Changing an antibody Fv against Actinomyces thioredoxin

The target is thioredoxin from Actinomyces, a small protein that reduces disulfide bonds.

Target sequence: MPHCKALRGDDFEVAVAASELPVVVDFWAAWCGPCRQIAPAVEELAQEMQAQARFYKVDVDANPDIARMHGIKTIPTFLVFRGNQVVHRFGGARPKAAMRQEILRTLR

Starting heavy and light variable domains: VH: QVQLQQSAAELARPGASVKMSCKASGYTFTDYIMHWIKQRPGQGLEWIGYIQPEFDFTEYNQKFRDKTTLTADKSSSTAYMQLSSLTSEDSAVYYCARNEFLKRSFDYWGQGTLVTVSA VL: QAVVTQESALTTSPGETVTLTCRSSTGAVITKKSANWVQEKPDHLFTGLIGGTNNRVPGVPARFSGSLIGDKAALTITGAQTEDEAIYFCALGIRGGAVFGGGTKLTVL

Predicted starting complex, target first:
Amino acid sequence: MPHCKALRGDDFEVAVAASELPVVVDFWAAWCGPCRQIAPAVEELAQEMQAQARFYKVDVDANPDIARMHGIKTIPTFLVFRGNQVVHRFGGARPKAAMRQEILRTLR
Amino acid sequence: QVQLQQSAAELARPGASVKMSCKASGYTFTDYIMHWIKQRPGQGLEWIGYIQPEFDFTEYNQKFRDKTTLTADKSSSTAYMQLSSLTSEDSAVYYCARNEFLKRSFDYWGQGTLVTVSA
Amino acid sequence: QAVVTQESALTTSPGETVTLTCRSSTGAVITKKSANWVQEKPDHLFTGLIGGTNNRVPGVPARFSGSLIGDKAALTITGAQTEDEAIYFCALGIRGGAVFGGGTKLTVL
């Protein structure tokens, strides 16, 4: 079972709102080369940081309403939630260490 | 009303650097990716790289990685490209082109900046 | 090294349907290598026509359509007009970037 789990439609709001930990959401698509390039690193982060954050991914082609609702205009884009509030966003096909630093900023 | 206005033509000597601009108007600059494309006379198009202004993230064609630096100024909605260590091979017209990454289109293009490198 | 290949030139007449094609040397054009079509008119006037293989840019006339035909991307102009005389470039998304074809010169006589 992957540590960065796919979210769809109705599951998104419940999964994000119910989490006691910050939630990191990776917005991606199959046609996005940079998204596929970083996917292994995102999975590694999800496993390594599972005590600190919950990781999910949202396919923007399958979930255009979720992407639109959160203003996703480019991919890959990561949103970090606490409850229903977006507390950070970052993006681009960055190295694993850089992505970890972006997420750690929200844990302070 | 979307417009990409590029800076004026550049005349430079070999070994010098030039920095050109692409000022965007008529849309939210940080919502789109900005690509840079090279066209030599009588030649096709070569993709140089892109910048995502929202995240200040860049990706380069390997051929241009040591040649170019892409930056953006969100407050002025302006993308920049610097070419370094110029040679005659860098003589070309350079375009900025907007890309809506989710729809994967190069929808609007700047008018081009001519760079001429001569001894 | 991916090479994107297009017809070098095509000739058509007003009212005819013409199809331009775009092929990658590294395999079939698929979702992961989505196609863009761009028109160049005299004085280096570039405008986008199609993105994501089949998504028409807003404001582009409906006679322009994008599709996949076999292992190639295609731009079809249904009912060509004299103002459609231009150079048409295909760009295929590869490894996060793009590779442009050499362009097709379309003549409308």
């Amino acid at each position: 079972m992957p540590h960065c789990k796919a979210l769809r439609g109705d599951d998104f709001e419940v999964a994000v709102a119910a989490s006691e930990l910050p939630v990191v959401v990776d917005f991606w698509a199959a046609w996005c080369g940079p998204c596929r390039q970083i996917a292994p690193a995102v999975e590694e982060l999800a496993q390594e940081m599972q005590a600190q954050a919950r990781f999910y991914k949202v396919d923007v082609d399958a979930n255009p309403d979720i992407a639109r609702m959160h203003g996703i205009k480019t991919i890959p884009t990561f949103l970090v939630f606490r409850g229903n509030q977006v507390v950070h966003r970052f993006g681009g096909a960055r190295p694993k260490a850089a992505m970890r630093q972006e997420i750690l900023r929200t844990l302070r | 009303q979307v417009q990409l206005q590029q800076s004026a033509a550049e005349l430079a000597r070999p070994g010098a650097s030039v920095k050109m601009s692409c000022k965007a108007s008529g849309y939210t600059f940080t919502d789109y990716i900005m690509h840079w494309i090279k066209q030599r006379p009588g030649q096709g198009l070569e993709w140089i790289g892109y910048i995502q202004p929202e995240f200040d993230f860049t990706e380069y064609n390997q051929k241009f990685r040591d040649k170019t630096t892409l930056t953006a100024d969100k407050s002025s909605s302006t993308a920049y490209m610097q070419l370094s260590s110029l040679t005659s091979e860098d003589s070309a017209v350079y375009y900025c082109a907007r890309n809506e990454f989710l729809k994967r289109s190069f929808d609007y293009w700047g008018q081009g900046t001519l760079v001429t490198v001569s001894a | 090294q991916a090479v994107v290949t297009q017809e070098s030139a095509l000739t058509t007449s007003p009212g005819e349907t013409v199809t331009l094609t775009c092929r990658s040397s590294t395999g079939a054009v698929i979702t992961k290598k989505s196609a863009n079509w761009v028109q160049e008119k005299p004085d280096h006037l570039f405008t986008g026509l199609i993105g994501g293989t089949n998504n028409r840019v807003p404001g582009v006339p409906a006679r322009f359509s994008g599709s996949l035909i076999g292992d190639k991307a295609a731009l079809t102009i249904t009912g060509a007009q004299t103002e459609d005389e231009a150079i048409y470039f295909c760009a295929l998304g590869i490894r996060g970037g793009a590779v442009f074809g050499g362009g097709t010169k379309l003549t409308v006589l």

The site spans the target's Trp31, Cys32, Gly33 and Pro34, the loop from Ile72 to Pro76, and the strand and loop from Arg89 to Arg94. Numbering runs sequentially along each chain and follows no antibody scheme. Every structure and outcome here is computed, and none is measured in a laboratory. Each step is made on, and compared with, the best design so far, called the template.

1. Does predicted binding get worse or better with heavy-chain Phe101Thr + Phe106Leu? Much better, and this becomes the template. In CDR-H3, Phe101 lies against the target's Trp31, Cys32, Thr74 and Ile75, while the smaller threonine keeps only Thr74. Position 106 makes no steady contact either way. Heavy-chain Leu102 leaves the target's Val60, but light-chain Arg95 now meets its Pro34 and hydrogen-bonds to its Ile75 backbone. Removing the ring may make room for the light chain, though neither change is tested alone.

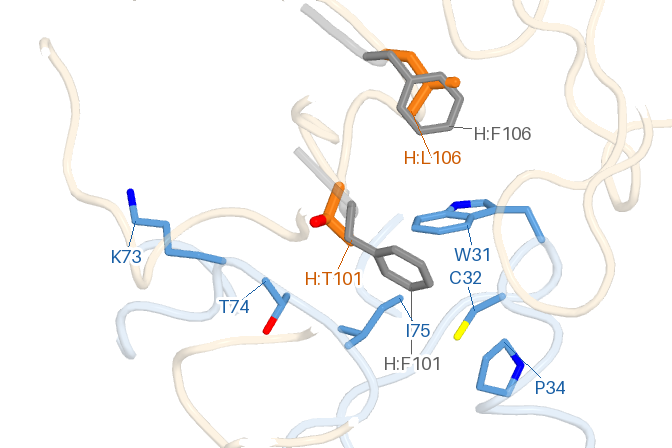
Heavy-chain Phe101Thr + Phe106Leu near the target's Trp31, Cys32, Thr74 and Ile75, with old side chains gray, new ones orange and target residues blue. Here and below, any dashes link polar atoms that lie close in one sampled model; the text counts only contacts that most of the models share.

2. Is heavy-chain Phe55Trp + Arg104Lys an upgrade over the template? No, it is a large predicted downgrade. Phe55, in CDR-H2, rests on the target's Thr77, Phe90 and Gly91 and makes a backbone hydrogen bond to Arg94. Arg104, in CDR-H3, lies against the target's Trp31. The variant cannot be placed reliably, so either the bulkier ring or the loss of arginine's flat guanidinium group could be responsible.

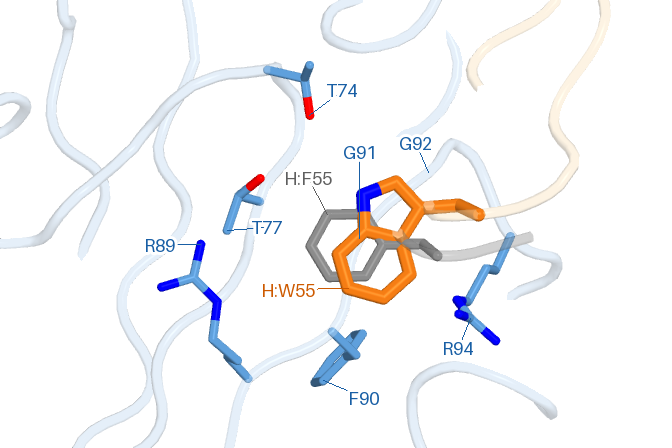
Heavy-chain Phe55Trp beside the target's Thr77, Phe90, Gly91 and Arg94.

3. What does heavy-chain Arg104Val + light-chain Gly96Val do to recognition of the target? Predicted recognition suffers badly, and no dependable pose emerges. Valine is probably too short to replace Arg104 against the target's Trp31. Gly96, in CDR-L3, only grazes the target's Pro34, but a branched side chain there could crowd or stiffen the loop. The effects cannot be separated.

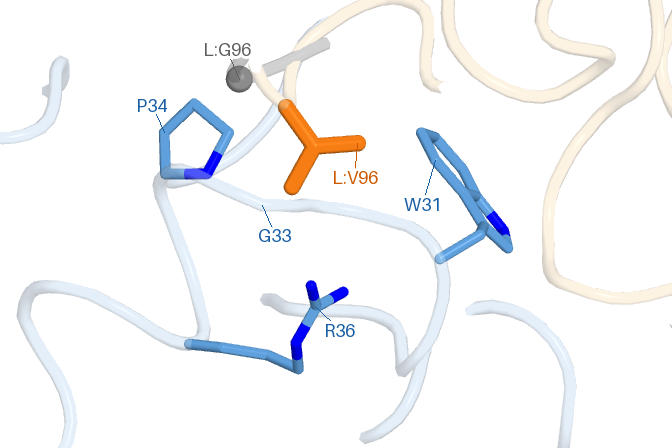
Light-chain Gly96Val, overlaid on the template's pose, near the target's Trp31, Gly33 and Pro34.

4. What would you expect heavy-chain Ile33Leu to do to binding strength? Probably next to nothing, so the template stays. Both side chains sit against the target's Thr74 from CDR-H1. They share size and hydrophobicity, and the contact seems indifferent to where they branch.

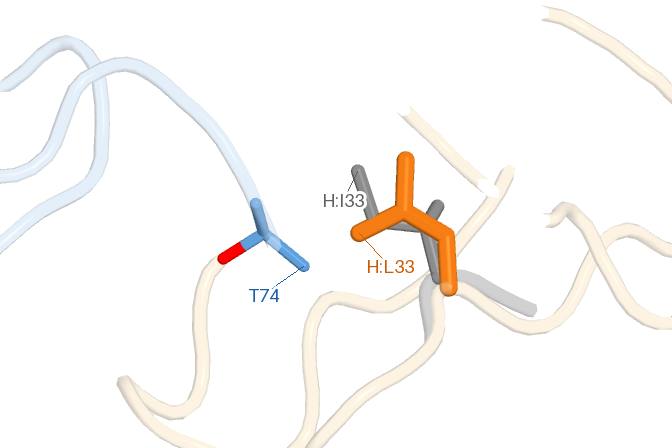
Heavy-chain Ile33Leu beside the target's Thr74.

5. How does heavy-chain Phe55Pro affect the favourability of binding? It falls steeply in the prediction, leaving the pose uncertain. Proline restricts the backbone and offers no broad face to lay across the target's Thr77, Phe90 and Gly91. This change comes alone, so position 55 itself appears sensitive.

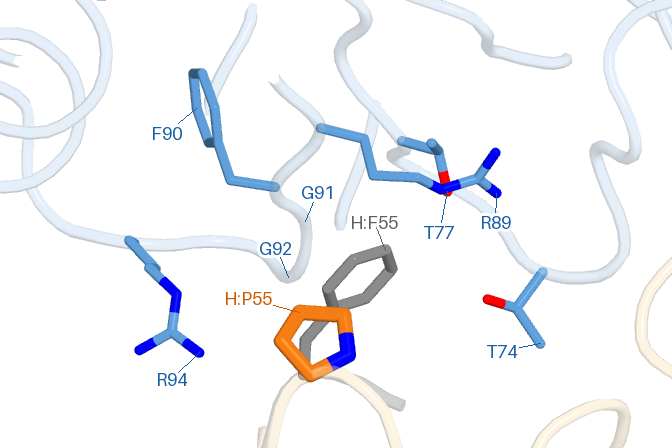
Heavy-chain Phe55Pro, overlaid on the template's pose, near the target's Thr77, Phe90 and Gly91.

6. Is binding likely to be worse or better with heavy-chain Glu54Asn + light-chain Ser34Asp? Far worse, most likely, with no trustworthy placement. Glu54, in CDR-H2, forms a salt bridge with the target's Arg89, which neutral asparagine cannot do. Ser34, in CDR-L1, just brushes the target's Trp31, so aspartate would bring a charge near that ring. Either could contribute.

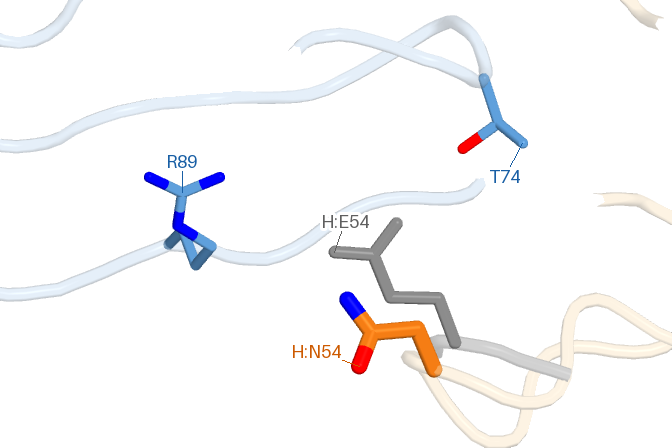
Heavy-chain Glu54Asn near the target's Thr74 and Arg89.

7. Does heavy-chain Leu102Arg improve on the template? No, the prediction makes it a major downgrade. From CDR-H3, Leu102 nestles against the target's Trp31, Lys73 and Ile75, whereas the arginine variant finds no settled position. A long, positive side chain plausibly fits poorly between hydrophobic residues and beside a lysine.

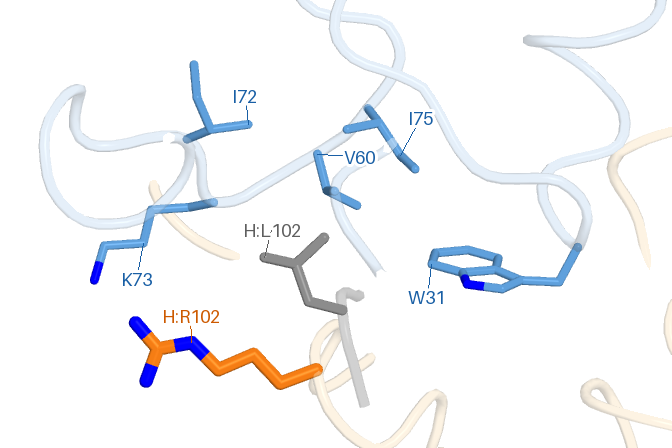
Heavy-chain Leu102Arg, overlaid on the template's pose, near the target's Trp31, Lys73 and Ile75.

8. How well is the target recognised after heavy-chain Phe55Met? Modelled recognition deteriorates sharply, and the complex is poorly defined. Methionine is hydrophobic, but it is flexible and has no ring. The surface over the target's Thr77, Phe90 and Gly91 seems to need phenylalanine's shape as well as its nonpolar character.

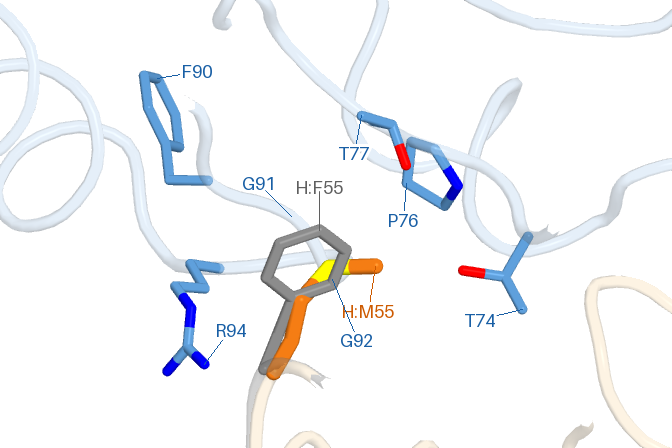
Heavy-chain Phe55Met, overlaid on the template's pose, near the target's Thr77, Phe90 and Gly91.

9. What should heavy-chain Glu54Asp + Phe55Glu do to the strength of binding? Probably weaken it greatly. Aspartate keeps the charge that pairs with the target's Arg89 but has less reach, and glutamate puts a charge where the ring lay. With no reliable pose, and position 55 already sensitive, this says little about aspartate alone.

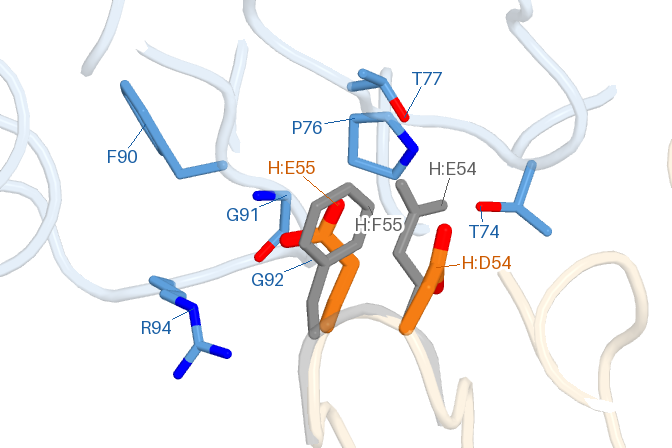
Heavy-chain Glu54Asp + Phe55Glu, overlaid on the template's pose, near the target's Thr77, Phe90 and Arg94.

10. How is the favourability of binding affected by light-chain Arg95Met? It is predicted to rise, and this variant becomes the template. Arg95, in CDR-L3, touches the target's Pro34 and hydrogen-bonds to its Ile75 backbone. Methionine gives up that bond, keeps Pro34 and adds the target's Trp31 and Cys32. This largely nonpolar patch seems to reward hydrophobic packing more than a hydrogen bond from a charged group.

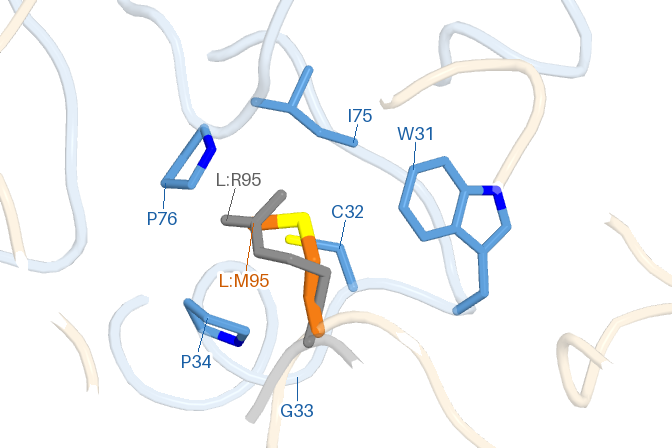
Light-chain Arg95Met beside the target's Trp31, Cys32, Pro34 and Ile75.

11. Does binding get worse or better with heavy-chain Phe55Arg + light-chain Gly96Trp? Much worse, according to the prediction, which yields no clear arrangement. The ring over the target's Thr77, Phe90 and Gly91 is gone. Meanwhile a very large side chain replaces a glycine that only skims the target's Gly33 and Pro34, where room may be scarce.

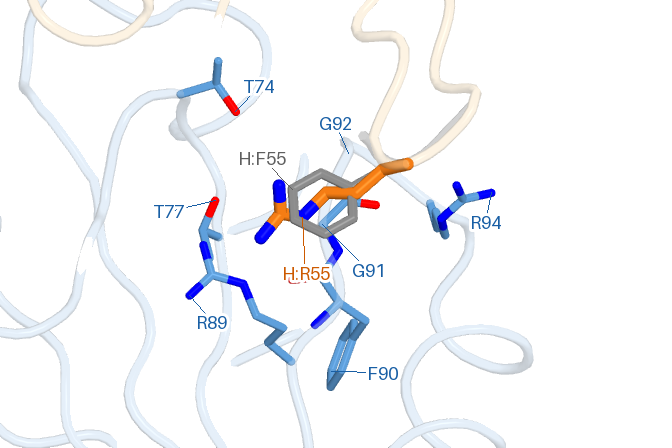
Heavy-chain Phe55Arg, overlaid on the template's pose, near the target's Thr77, Arg89, Phe90 and Arg94.

12. Is heavy-chain Phe55Arg alone an upgrade? No, it is a severe predicted downgrade, again without a dependable pose. Arginine replaces the nonpolar ring with a positive charge near the target's Arg89 and Arg94, which may repel it. This change is enough to account for step 11, so that step reveals little about light-chain Gly96Trp.

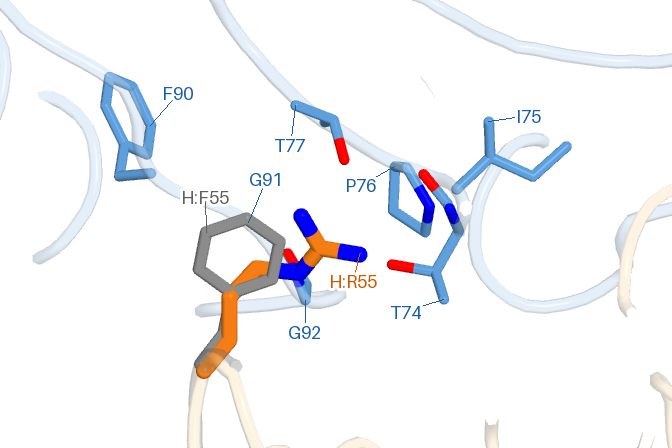
Heavy-chain Phe55Arg, overlaid on the template's pose, near the target's Thr77, Phe90 and Gly91.

13. What effect does heavy-chain Phe57Ser have on recognition? Predicted recognition improves, and the change joins the template. In CDR-H2, Phe57 leans on the target's Gly92 and Ala93. Serine keeps Gly92 and hydrogen-bonds to the Ala93 backbone. Elsewhere on the heavy chain, Gln52 gains a hydrogen bond to the target's Pro76 backbone, Phe55 reaches its Arg89, and Glu59 meets its Pro34, which light-chain Met95 leaves. A small polar residue may let the loop settle closer to exposed target backbone.

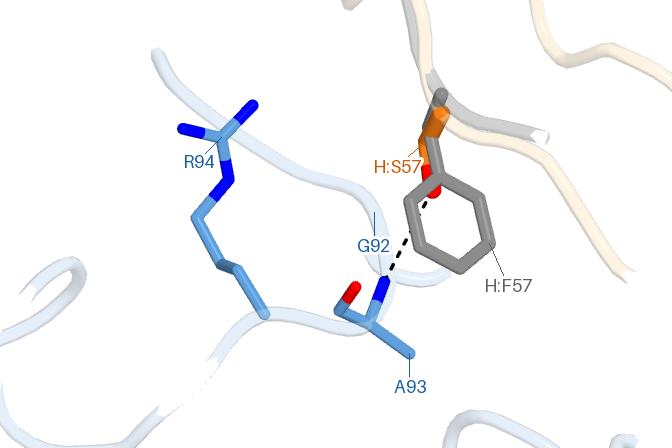
Heavy-chain Phe57Ser beside the target's Gly92, Ala93 and Arg94.

14. What would you expect heavy-chain Ile33Gln + Leu102Arg to do to binding strength? Probably reduce it a great deal. Gln33 scarcely reaches the target's Thr74, and Arg102 trades leucine's packing on the target's Trp31 and Ile75 for glancing contact with Trp31, Pro64 and Ile72. Heavy-chain Asp31 loses a salt bridge to the target's Lys73, and heavy-chain Gln52 loses its hold on Thr74. Leu102Arg is costly alone in step 7, so glutamine's share is unclear.

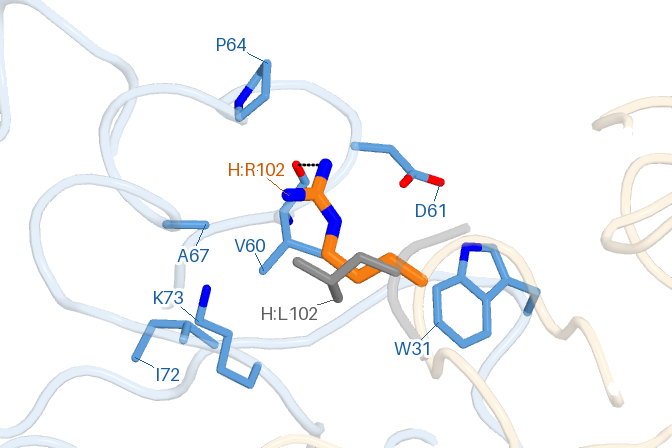
Heavy-chain Leu102Arg near the target's Trp31, Pro64, Ile72 and Lys73.

15. How does heavy-chain Phe55Arg affect the favourability of binding now that heavy-chain Ser57 is present? The computed favourability drops heavily, and the pose is unresolved. In this template, Phe55 covers the target's Arg89 as well as Thr77, Phe90 and Gly91. The new bonds nearby apparently cannot make up for losing the ring.

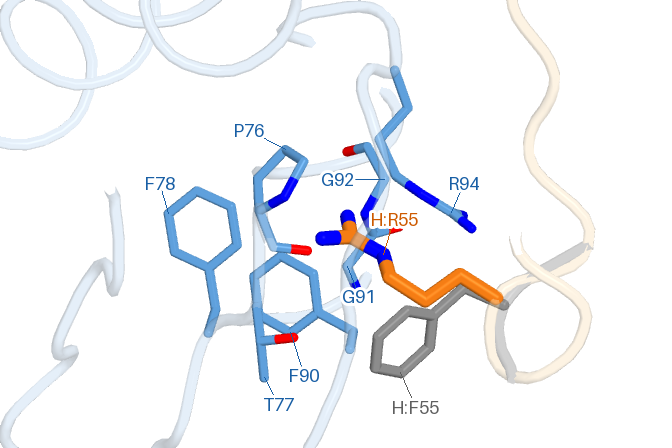
Heavy-chain Phe55Arg, overlaid on the template's pose, near the target's Thr77, Phe90, Gly91 and Arg94.

16. Is binding worse or better with heavy-chain Glu54Pro? Far worse, most likely. The salt bridge to the target's Arg89 disappears, and proline makes only faint contact with Thr74. Heavy-chain Gln52 and Ser57 also lose their hydrogen bonds to the backbone of the target's Pro76 and Ala93. Proline may therefore distort CDR-H2 as well as removing a charge.

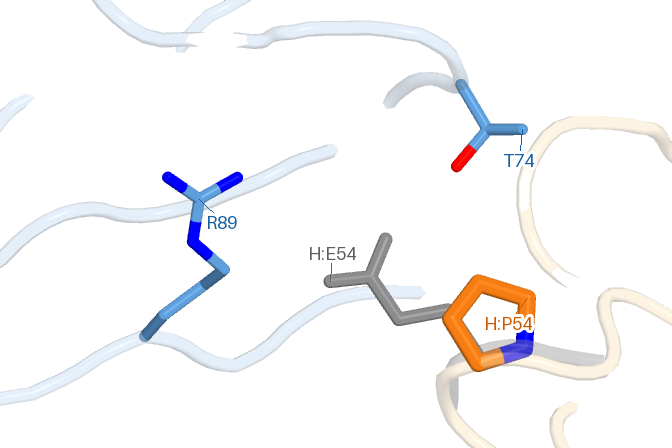
Heavy-chain Glu54Pro near the target's Thr74 and Arg89.

The best design overall comes from step 13 and carries heavy-chain Phe57Ser + Phe101Thr + Phe106Leu with light-chain Arg95Met. It is predicted to bind far better than the starting design, and its interface is modelled with confidence.

Final sequences: VH: QVQLQQSAAELARPGASVKMSCKASGYTFTDYIMHWIKQRPGQGLEWIGYIQPEFDSTEYNQKFRDKTTLTADKSSSTAYMQLSSLTSEDSAVYYCARNETLKRSLDYWGQGTLVTVSA VL: QAVVTQESALTTSPGETVTLTCRSSTGAVITKKSANWVQEKPDHLFTGLIGGTNNRVPGVPARFSGSLIGDKAALTITGAQTEDEAIYFCALGIMGGAVFGGGTKLTVL

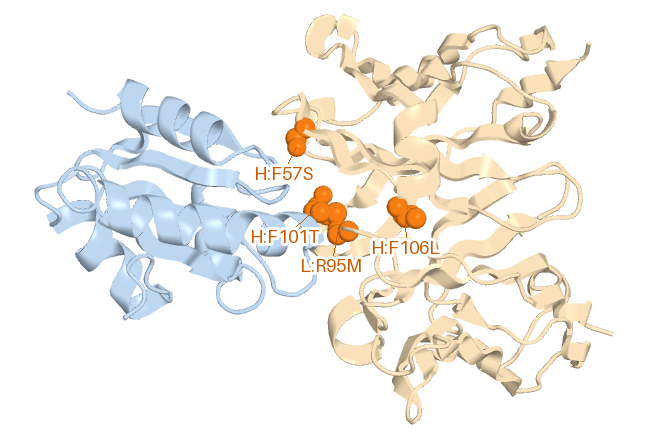
The whole final complex, with the target pale blue, the binder pale orange and side chains that differ from the start as orange spheres.

Against this target, the predictions favor a CDR-H2 that follows the surface from the target's Arg89 to Arg94. That means phenylalanine at heavy-chain 55 over the target's Thr77, Phe90 and Gly91, glutamate at heavy-chain 54 to pair with Arg89, and small, polar serine at heavy-chain 57 to bond with the Ala93 backbone. Heavy-chain Gln52 and Asp31 add polar contacts with the target's Thr74, Pro76 and Lys73, though neither is varied.

Around the target's Trp31, the predictions favor nonpolar side chains: methionine at light-chain 95 and leucine at heavy-chain 102. Isoleucine or leucine serves at heavy-chain 33, against the target's Thr74. Heavy-chain Thr101 and Leu106 are supported only as a pair.

The predictions argue against replacing heavy-chain Phe55, putting proline at heavy-chain 54, or putting arginine at heavy-chain 102. Heavy-chain Arg104 and light-chain Ser34 and Gly96 are prudent to keep, but each is changed only alongside another residue, so its own importance remains uncertain.